# Shaping an antibody against a DUF3992 protein

Our target is a DUF3992 domain-containing protein from Bacillales. The site is an exposed loop, together with the strands and loops beside it.

Target sequence: MANLGCCSSSSSVNDSVCATVSIVDATTLIPIWENTTNFMINGTILVENNGLTNAWDAGIIINGVVAPVITAAPGESHSITVNNLTSIEVQGSGTGTVNTPVKVSFSLNYNF

Our binder is an antibody Fv, numbered sequentially along each chain.

Starting sequences: VH: QVQLQESGPGLVKPSQTLSLTCSFSGFSITEDYGGDGWIRQPSGKGLEWLAYIFPNDKTYYNPSLKSRLTISKDTSKNQVSLKITSVTAADTAVYFCARDENYGFKYWGQGTLVTVSS VL: DIQMTQSTSSLSASVGDRVTITCRASQRIDKRLAWYQQKPGKAVKLLIYYADKLQSGVPSRFSGSGSGTDYTLTISSLQQEDFATYFCQQHYGLPPTFGQGTKLEIK

Structure prediction before any mutation:
Amino acid sequence: MANLGCCSSSSSVNDSVCATVSIVDATTLIPIWENTTNFMINGTILVENNGLTNAWDAGIIINGVVAPVITAAPGESHSITVNNLTSIEVQGSGTGTVNTPVKVSFSLNYNF
Amino acid sequence: QVQLQESGPGLVKPSQTLSLTCSFSGFSITEDYGGDGWIRQPSGKGLEWLAYIFPNDKTYYNPSLKSRLTISKDTSKNQVSLKITSVTAADTAVYFCARDENYGFKYWGQGTLVTVSS
Amino acid sequence: DIQMTQSTSSLSASVGDRVTITCRASQRIDKRLAWYQQKPGKAVKLLIYYADKLQSGVPSRFSGSGSGTDYTLTISSLQQEDFATYFCQQHYGLPPTFGQGTKLEIK
């Protein structure tokens, strides 16, 4: 946790967030989180693909970049830490045919 | 101030390897998250995306050229490079480096012309 | 691949005119659409991202609109410096793809 309540020249706050979504195709972008503040935010993102046979791969899109930075096949989990995180989205890929439950967990570190 | 600057050979003979380098200033290709890569434009024609590289070294290539492309980075020089093997006249184009962030190619270099000719 | 089509290859207009340029995607792209300006000898410039959001430093006479498959760039009062080629680009999936361009000529 950040140094709350102290008089200092800098401080930070840590938030933890979890979202569960369903991937239904290889094209739909599913928004998860967006930084709407002026604060610089660093983050660690974990994607868990809880899909089974014939499920989609789960791609994580960071900061509105068109290509996913990490991709988790069914049954996989992957994580990444990024500086200056502004948005998180999920997009399916691969040859899936069934709806795919995906859990995205992320930790945000705010700097003032 | 963000600046991207391409450096390339100008003229390359058919069947050789084309090598391009992009120098970045005003941000870090490792600290500021985005996709850094290459787009080309043949004379009088449209833009064609070639490749991305990400801070974690994940790479993506245009499927139509993927067997001939290699993208890499040199973090100590803040540079991204592209190689295209077995070039032909069809590879003659202006080559741009560009940074993808925030739902678009936010920053572009001025482009460098590469001509493939005997 | 998602094909981007700009049906008009060139337009002629006068300073002060309102100009619209259209772009159609071969499938729904959920407003992941960018517009660029290209002038000879200059770096390509991002004008509009996410279909309708103005990039920092771009004059307010530029605006974007659209949804689904159909998108429009509008220049509300054409200026001398707006003579350029304009491209749309889908930012929805790999490979990112561009329209063929619309050359704007000022009379």
């Amino acid at each position: 946790m950040a140094n709350l309540g102290c008089c200092s020249s800098s401080s930070s706050v840590n938030d933890s967030v979890c979202a569960t979504v369903s991937i239904v195709d290889a094209t739909t972008l599913i928004p998860i989180w967006e930084n709407t503040t002026n604060f610089m935010i660093n983050g660690t993102i974990l994607v868990e693909n809880n899909g089974l046979t014939n499920a989609w791969d789960a791609g994580i899109i960071i900061n509105g970049v068109v290509a996913p930075v990490i991709t988790a096949a069914p049954g996989e989990s992957h994580s990444i830490t990024v500086n200056n995180l502004t948005s998180i989205e999920v997009q399916g890929s691969g040859t899936g045919t069934v709806n795919t439950p995906v859990k995205v967990s992320f930790s945000l570190n705010y700097n003032f | 101030q963000v600046q991207l600057q391409e450096s390339g050979p100008g003229l390359v003979k058919p069947s050789q390897t084309l090598s391009l380098t992009c120098s970045f200033s005003g941000f870090s290709i490792t600290e500021d998250y985005g996709g850094d890569g290459w787009i080309r434009q043949p004379s009088g024609k449209g833009l064609e995306w070639l490749a991305y590289i990400f801070p974690n070294d994940k790479t993506y290539y245009n499927p139509s050229l993927k067997s001939r492309l290699t993208i890499s980075k040199d973090t100590s020089k803040n540079q991204v490079s592209l190689k295209i093997t077995s070039v032909t006249a069809a590879d003659t184009a202006v080559y741009f480096c560009a940074r993808d962030e925030n739902y678009g190619f936010k920053y572009w270099g001025q482009g460098t012309l590469v001509t493939v000719s005997s | 691949d998602i094909q981007m089509t700009q049906s008009t290859s060139s337009l002629s207009a006068s300073v002060g005119d309102r100009v619209t340029i259209t772009c159609r995607a071969s499938q729904r792209i959920d407003k992941r659409l960018a517009w660029y300006q290209q002038k000879p000898g200059k770096a390509v410039k991002l004008l509009i991202y996410y279909a309708d959001k103005l990039q920092s430093g771009v004059p307010s006479r530029f605006s974007g609109s659209g949804s689904g498959t159909d998108y429009t760039l509008t220049i509300s009062s054409l200026q001398q410096e707006d003579f350029a080629t304009y491209f749309c680009q889908q930012h929805y999936g790999l490979p990112p793809t561009f329209g063929q361009g619309t050359k704007l000529e000022i009379k």

I call binder residues heavy or light; all others belong to the target. At the start, the antibody surrounds the target loop from N63 to P68, with the heavy chain reaching toward target V69, I80 and V82, and the light chain toward target T27, L29 and E89.

Structures and binding changes alike come from a prediction model's assessment of the interface, not from measurement. Each trial builds on the best design so far, which I call the reference.

## Around the central loop

Trial 1 is light Y92F/G93S, and predicted binding is preserved. Without its hydroxyl, light 92 gives up a hydrogen bond to the target T27 backbone. It still rests against T27 but leaves L29, while light 93 only grazes V66 either way. That hydrogen bond seems dispensable, and we keep the starting design.

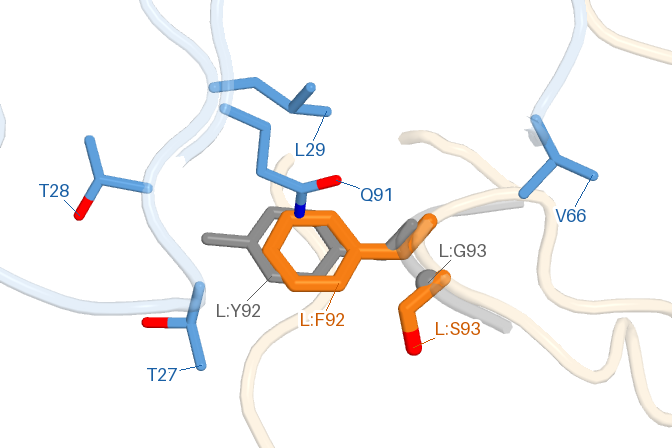
Light Y92F/G93S, with old side chains gray, new ones orange, and target T27, L29 and V66 blue. Throughout, dashed lines are the polar contacts of just the one model drawn; some don't hold up in repeat predictions, and the text doesn't count them.

Trial 2, heavy D100K/Y103K, gives a far weaker predicted binder than the reference. In the reference, heavy D100 lies against target V65 and hydrogen-bonds to the V66 backbone, while heavy Y103 covers G64 and pairs with its backbone. The variant cannot be placed reliably. Two long, positive side chains may fit poorly here, but we cannot apportion the blame.

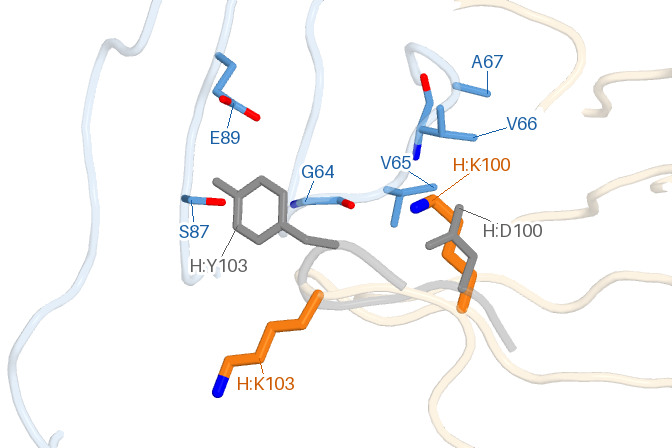
Heavy D100K/Y103K laid onto the reference pose, beside target G64, V65, V66 and E89.

Trial 3, heavy N102S/light H91F, looks neutral for modelled binding. Heavy S102 still bonds to the target N63 backbone. Light F91 stays on V66 but loses the histidine's contact with V65 and its bond to G64. Heavy D100 and Y103 also lose their bonds to the loop, so the contacts do not explain the tie. The reference stands.

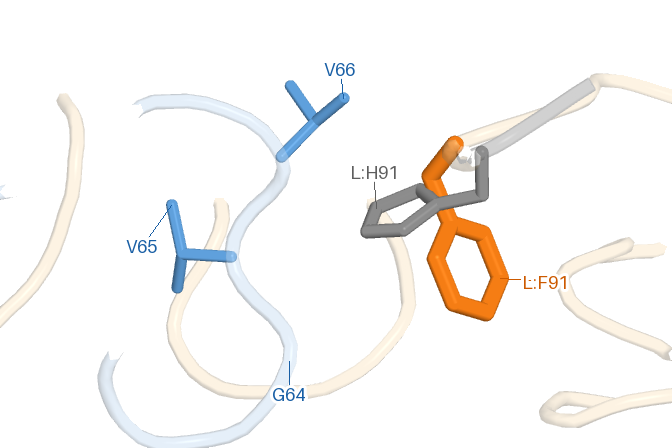
Light H91F beside target G64, V65 and V66.

In trial 4, the heavy Y103F/light R32K variant is expected to bind about equally well. Heavy F103 keeps the packing and backbone bond at target G64, neither of which needs a hydroxyl. Light K32, still long and positive, keeps the contact with L29 and the salt bridge to E89. Neither swap is carried forward.

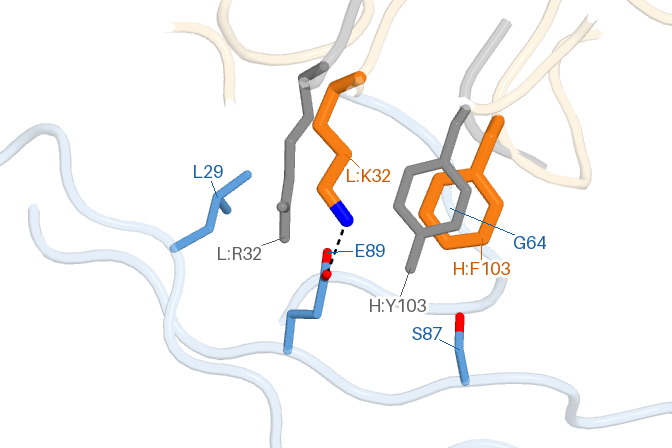
Heavy Y103F/light R32K with target L29, G64, S87 and E89.

## The flanks of the site

Trial 5 brings heavy E101G/light Y92L, and the modelled complex shows improved binding. Heavy 101 only brushes the target loop before and after, though glycine removes a charge and frees the backbone. Light L92 loses the tyrosine's bond to target T27 and its contact with L29, but stays against T27 and gains a hydrogen bond from its own backbone to target Q91. Either swap could be responsible, and both enter the reference.

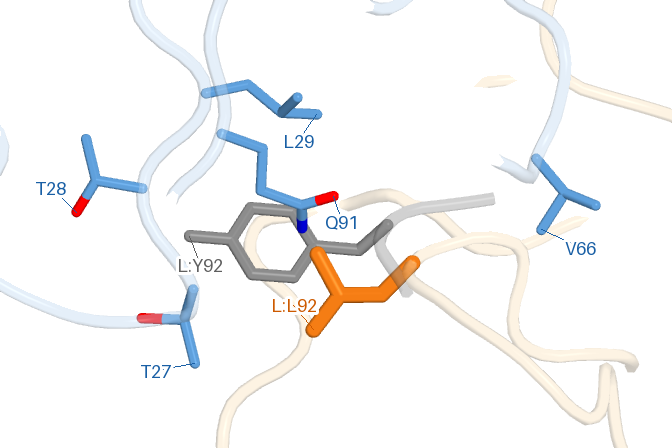
Light Y92L among target T27, L29 and Q91.

Under heavy K58E/light L92F, trial 6, predicted binding is impaired. Heavy K58 only skims target P68 through T71 in this reference, and glutamate skims just V69. Light F92 keeps T27 but loses the backbone bond to target Q91. The cost may lie in that bond or in the charge reversal, and we keep neither swap.

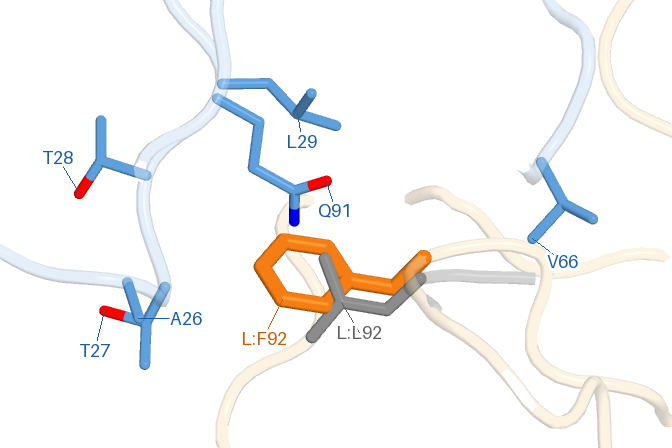
Light L92F near target T27, L29 and Q91.

Trial 7, heavy K58R/light H91W, is computed to be a weaker binder than the reference. Heavy R58 gains a bond to the target V69 backbone, and light W91 touches V65 and V66 as histidine does. Meanwhile, heavy N56 comes away from I80. Perhaps the larger side chains disturb the fit, which would outweigh the added bond.

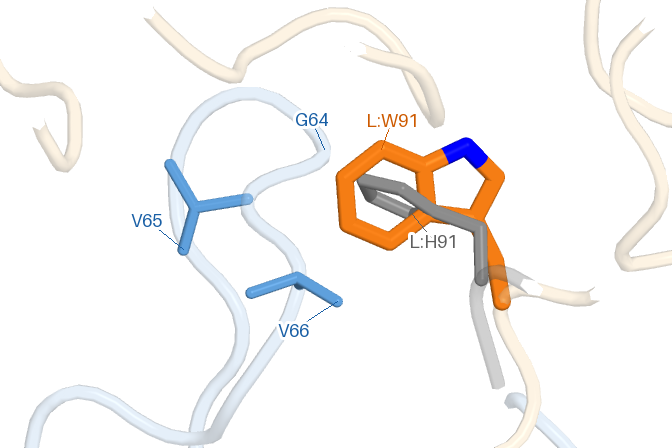
Light H91W against target G64, V65 and V66.

Trial 8, heavy G35E/light L92W, seems to hurt binding in the model. Heavy E35 now presses on target V65, which glycine hardly reaches, and light W92 spreads from T27 across T28 and L29. However, heavy D100 loses its contact with V65. A second carboxylate beside that nonpolar valine may be costly, as may the tryptophan's bulk.

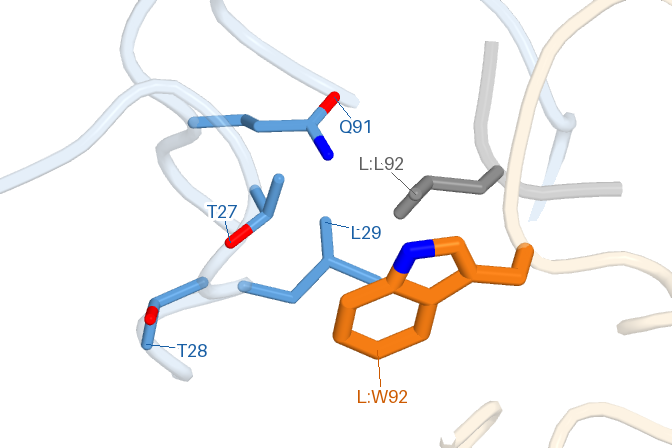
Light L92W with target T27, T28, L29 and Q91.

## The loop backbone and neighboring strands

In trial 9, the heavy F54Y/D100N variant is predicted to bind about as well as the reference. Heavy Y54 keeps target V65 and V69 but leaves A67; heavy N100 keeps V65 but drops the bond to V66. Elsewhere, heavy N56 and light H91 gain bonds to the target backbone, while light L92 lets go of target T27 and Q91. These changes may cancel, and the reference stays.

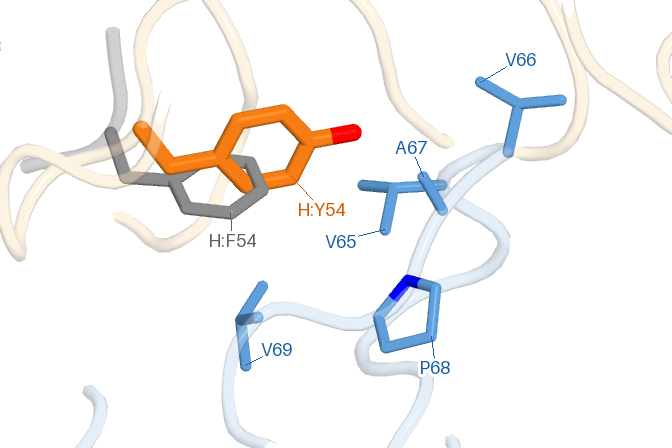
Heavy F54Y over target V65, A67 and V69.

Following light H91R in trial 10, the complex shows improved computed binding. The histidine rests on target V65 and V66; arginine keeps V66 and hydrogen-bonds to the G64 backbone. Further bonds appear from heavy N56 to the V69 backbone, heavy N102 to T86, and heavy Y103 to S87. A long hydrogen-bond donor suits an exposed carbonyl and may settle the wider interface. This lone swap earns the credit and joins the reference.

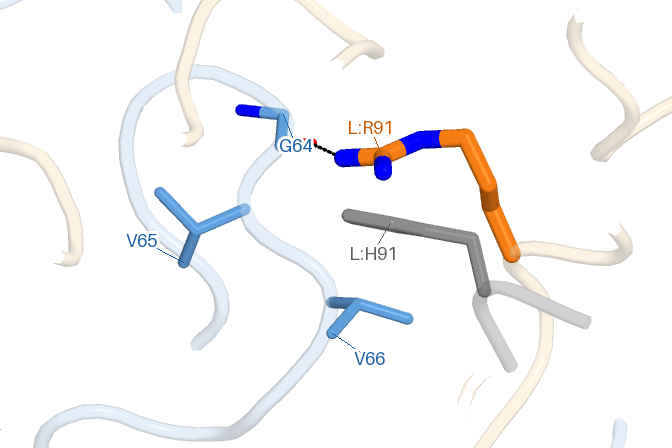
Light H91R beside target G64, V65 and V66.

Trial 11 is heavy K106R/light R32Y, and predicted binding is improved. Light Y32 stays on target L29 and replaces the salt bridge to E89 with a hydrogen bond, while heavy Y52 picks up A67. Heavy 106 makes no lasting target contact in either form. Tyrosine, offering a ring to the leucine and a hydroxyl to the glutamate, is the likelier cause, but it is not tested alone. We carry both swaps forward.

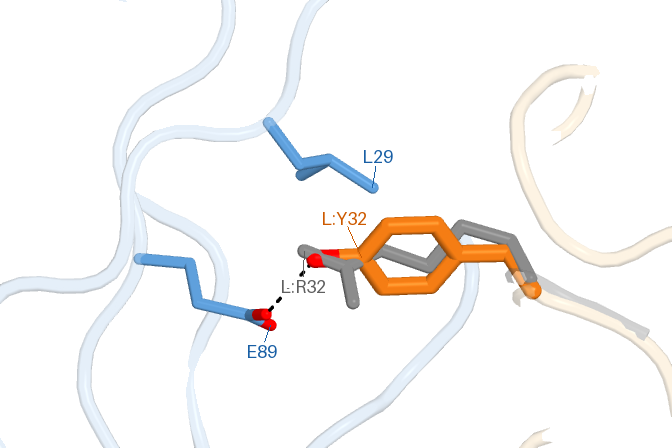
Light R32Y with target L29 and E89.

## From target G64 to T71

Trial 12, heavy D100L, yields a far weaker binder in the prediction. Aspartate touches target V65 and bonds to the V66 backbone; with leucine, no trustworthy pose emerges. Leucine is similar in size but nonpolar. Since asparagine is tolerated in trial 9 without that bond, I infer a need for a compact polar side chain more than for the charge or the bond itself.

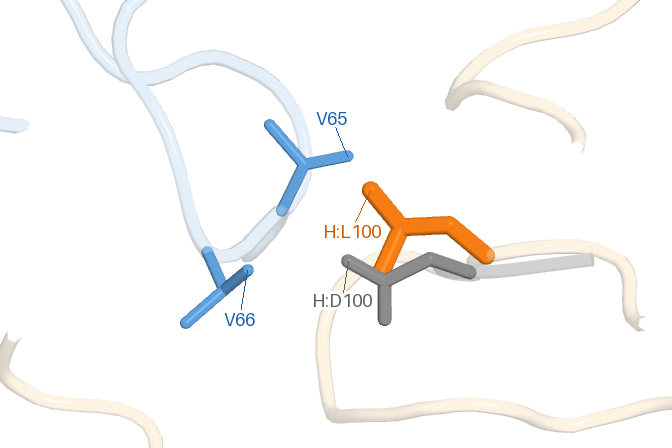
Heavy D100L laid onto the reference pose, beside target V65 and V66.

Trial 13, heavy K58F/D100L, appears to hurt modelled binding severely. In the current reference, heavy K58 lies on target V69 and bonds to T71, a bond phenylalanine's side chain cannot make. Again we have no dependable pose. Heavy D100L is already very damaging alone, so we learn little about heavy F58.

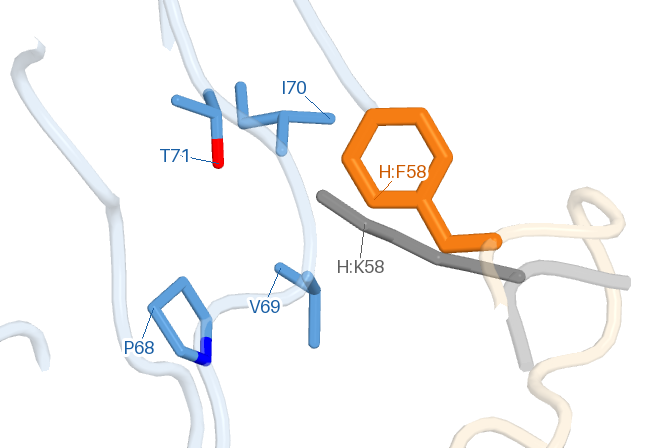
Heavy K58F near target P68, V69, I70 and T71.

In trial 14, the light R91N/L92F variant is expected to bind far worse. Light N91 scarcely reaches target G64 and V66, and the arginine's bond disappears. Light F92 keeps T27 and L29 but loses the bond to target Q91. Heavy K58 and D100 lose their bonds too, although heavy Y33 gains one to N83. Asparagine is plausibly too short, though phenylalanine may share the blame.

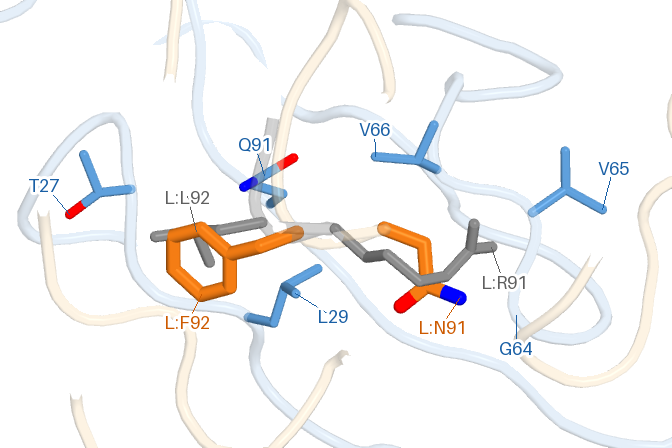
Light R91N/L92F with target T27, L29, G64, V66 and Q91.

After heavy F54Y/Y60I in trial 15, the modelled complex shows greatly impaired binding. Heavy Y54 keeps its packing and adds a bond to the target A67 backbone. Heavy I60 holds only A67, losing both the packing on P68 and the bond to its backbone. Aromatic rings sit well on proline, and heavy F54Y is tolerated in trial 9, so I suspect the loss of heavy Y60.

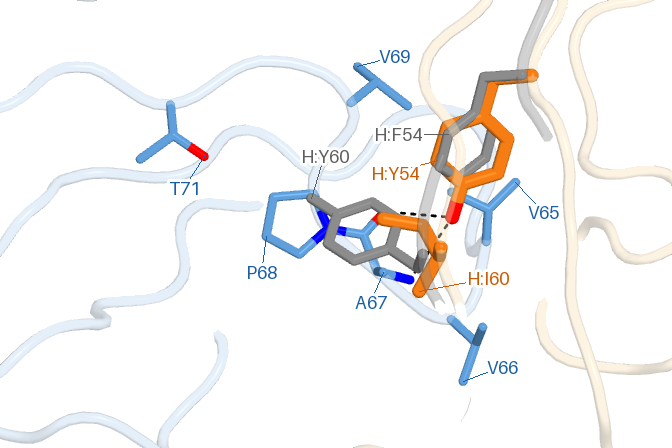
Heavy F54Y/Y60I along target V65, A67, P68 and V69.

## The patch around target L29 and E89

Under heavy G101I/light Y32L, trial 16, computed binding is impaired. Heavy I101 remains at the fringe of target N63 and V65. Light L32 still meets L29 but cannot hydrogen-bond to E89; light L92 also slips off L29, and heavy K58 loses T71. The missing hydroxyl, a stiffer heavy loop, or both could explain the drop.

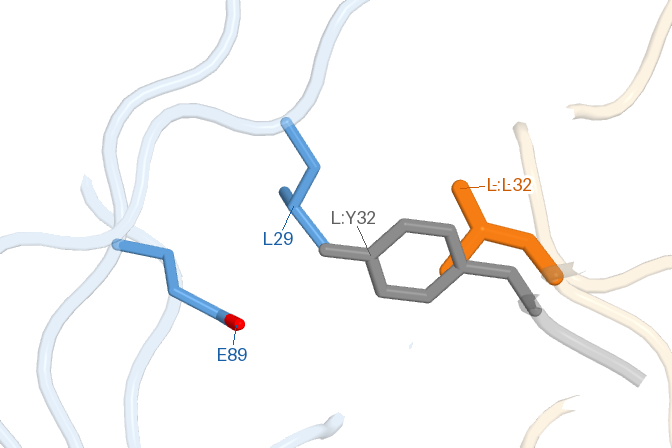
Light Y32L beside target L29 and E89.

Trial 17, heavy Y103D, makes a far weaker predicted binder. In the reference, heavy Y103 pairs with the target G64 backbone, lies against G64 and E89, and bonds to S87 and E89. Aspartate holds none of these contacts, and the binder shifts, with light R91 leaving V66. Losing the ring probably matters, as may repulsion from target E89.

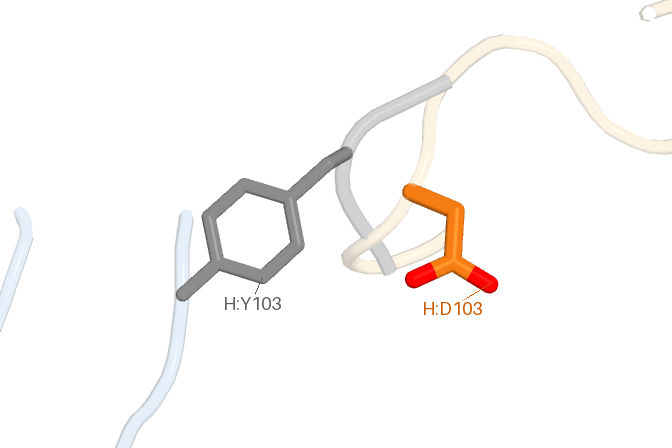
Heavy Y103D, with the old binder laid onto the new pose and no target residue close enough to draw.

Trial 18, light Y32R/L92F, seems to reduce predicted binding. Light R32 keeps target L29 and restores the salt bridge to E89. Light F92 keeps T27 and L29 but again lacks the backbone bond to target Q91. We cannot separate the swaps, but a salt bridge evidently does not guarantee a better design.

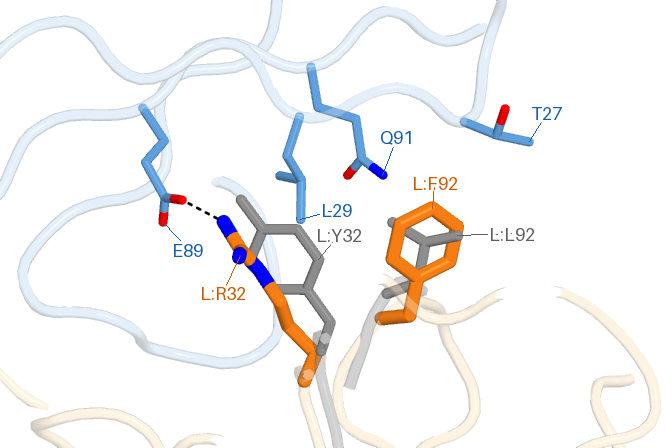
Light Y32R/L92F with target T27, L29, E89 and Q91.

## The whole interface

The best design overall is the reference from trial 11, carrying heavy E101G/K106R and light R32Y/H91R/Y92L. It is predicted to bind far better than the start, and its interface is modelled with confidence.

Final sequences: VH: QVQLQESGPGLVKPSQTLSLTCSFSGFSITEDYGGDGWIRQPSGKGLEWLAYIFPNDKTYYNPSLKSRLTISKDTSKNQVSLKITSVTAADTAVYFCARDGNYGFRYWGQGTLVTVSS VL: DIQMTQSTSSLSASVGDRVTITCRASQRIDKYLAWYQQKPGKAVKLLIYYADKLQSGVPSRFSGSGSGTDYTLTISSLQQEDFATYFCQQRLGLPPTFGQGTKLEIK

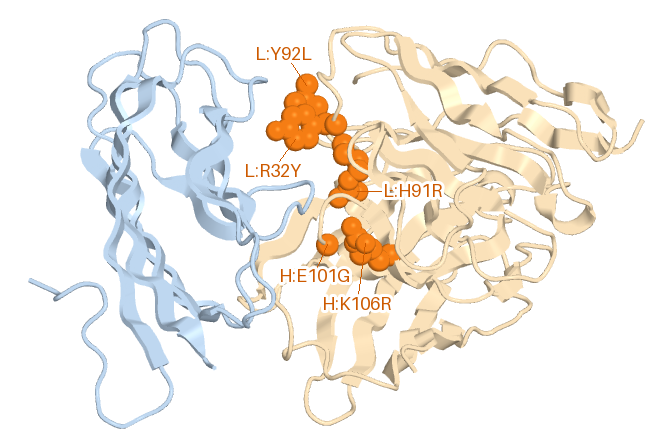
The final complex, with the target pale blue, the binder pale orange, and side chains that differ from the start as orange spheres.

So what does this target want? The predictions favor a binder that hydrogen-bonds to the central loop's backbone while covering its nonpolar side chains. That means a compact polar residue at heavy 100, arginine at light 91 reaching target G64, and an aromatic ring at heavy 103. Tyrosine at heavy 60 appears to matter for target P68, while heavy Y33, Y52 and F54 cover the nearby valines.

On the light flank, the favored combination has tyrosine at light 32, meeting target L29 and E89, and leucine at light 92. Glycine accompanies them at heavy 101, though all three preferences rest on paired swaps.

The predictions argue most directly against leucine at heavy 100 and aspartate at heavy 103. Less certainly, they discourage lysines at those positions, glutamate at heavy 35, asparagine or tryptophan at light 91, and large rings at light 92.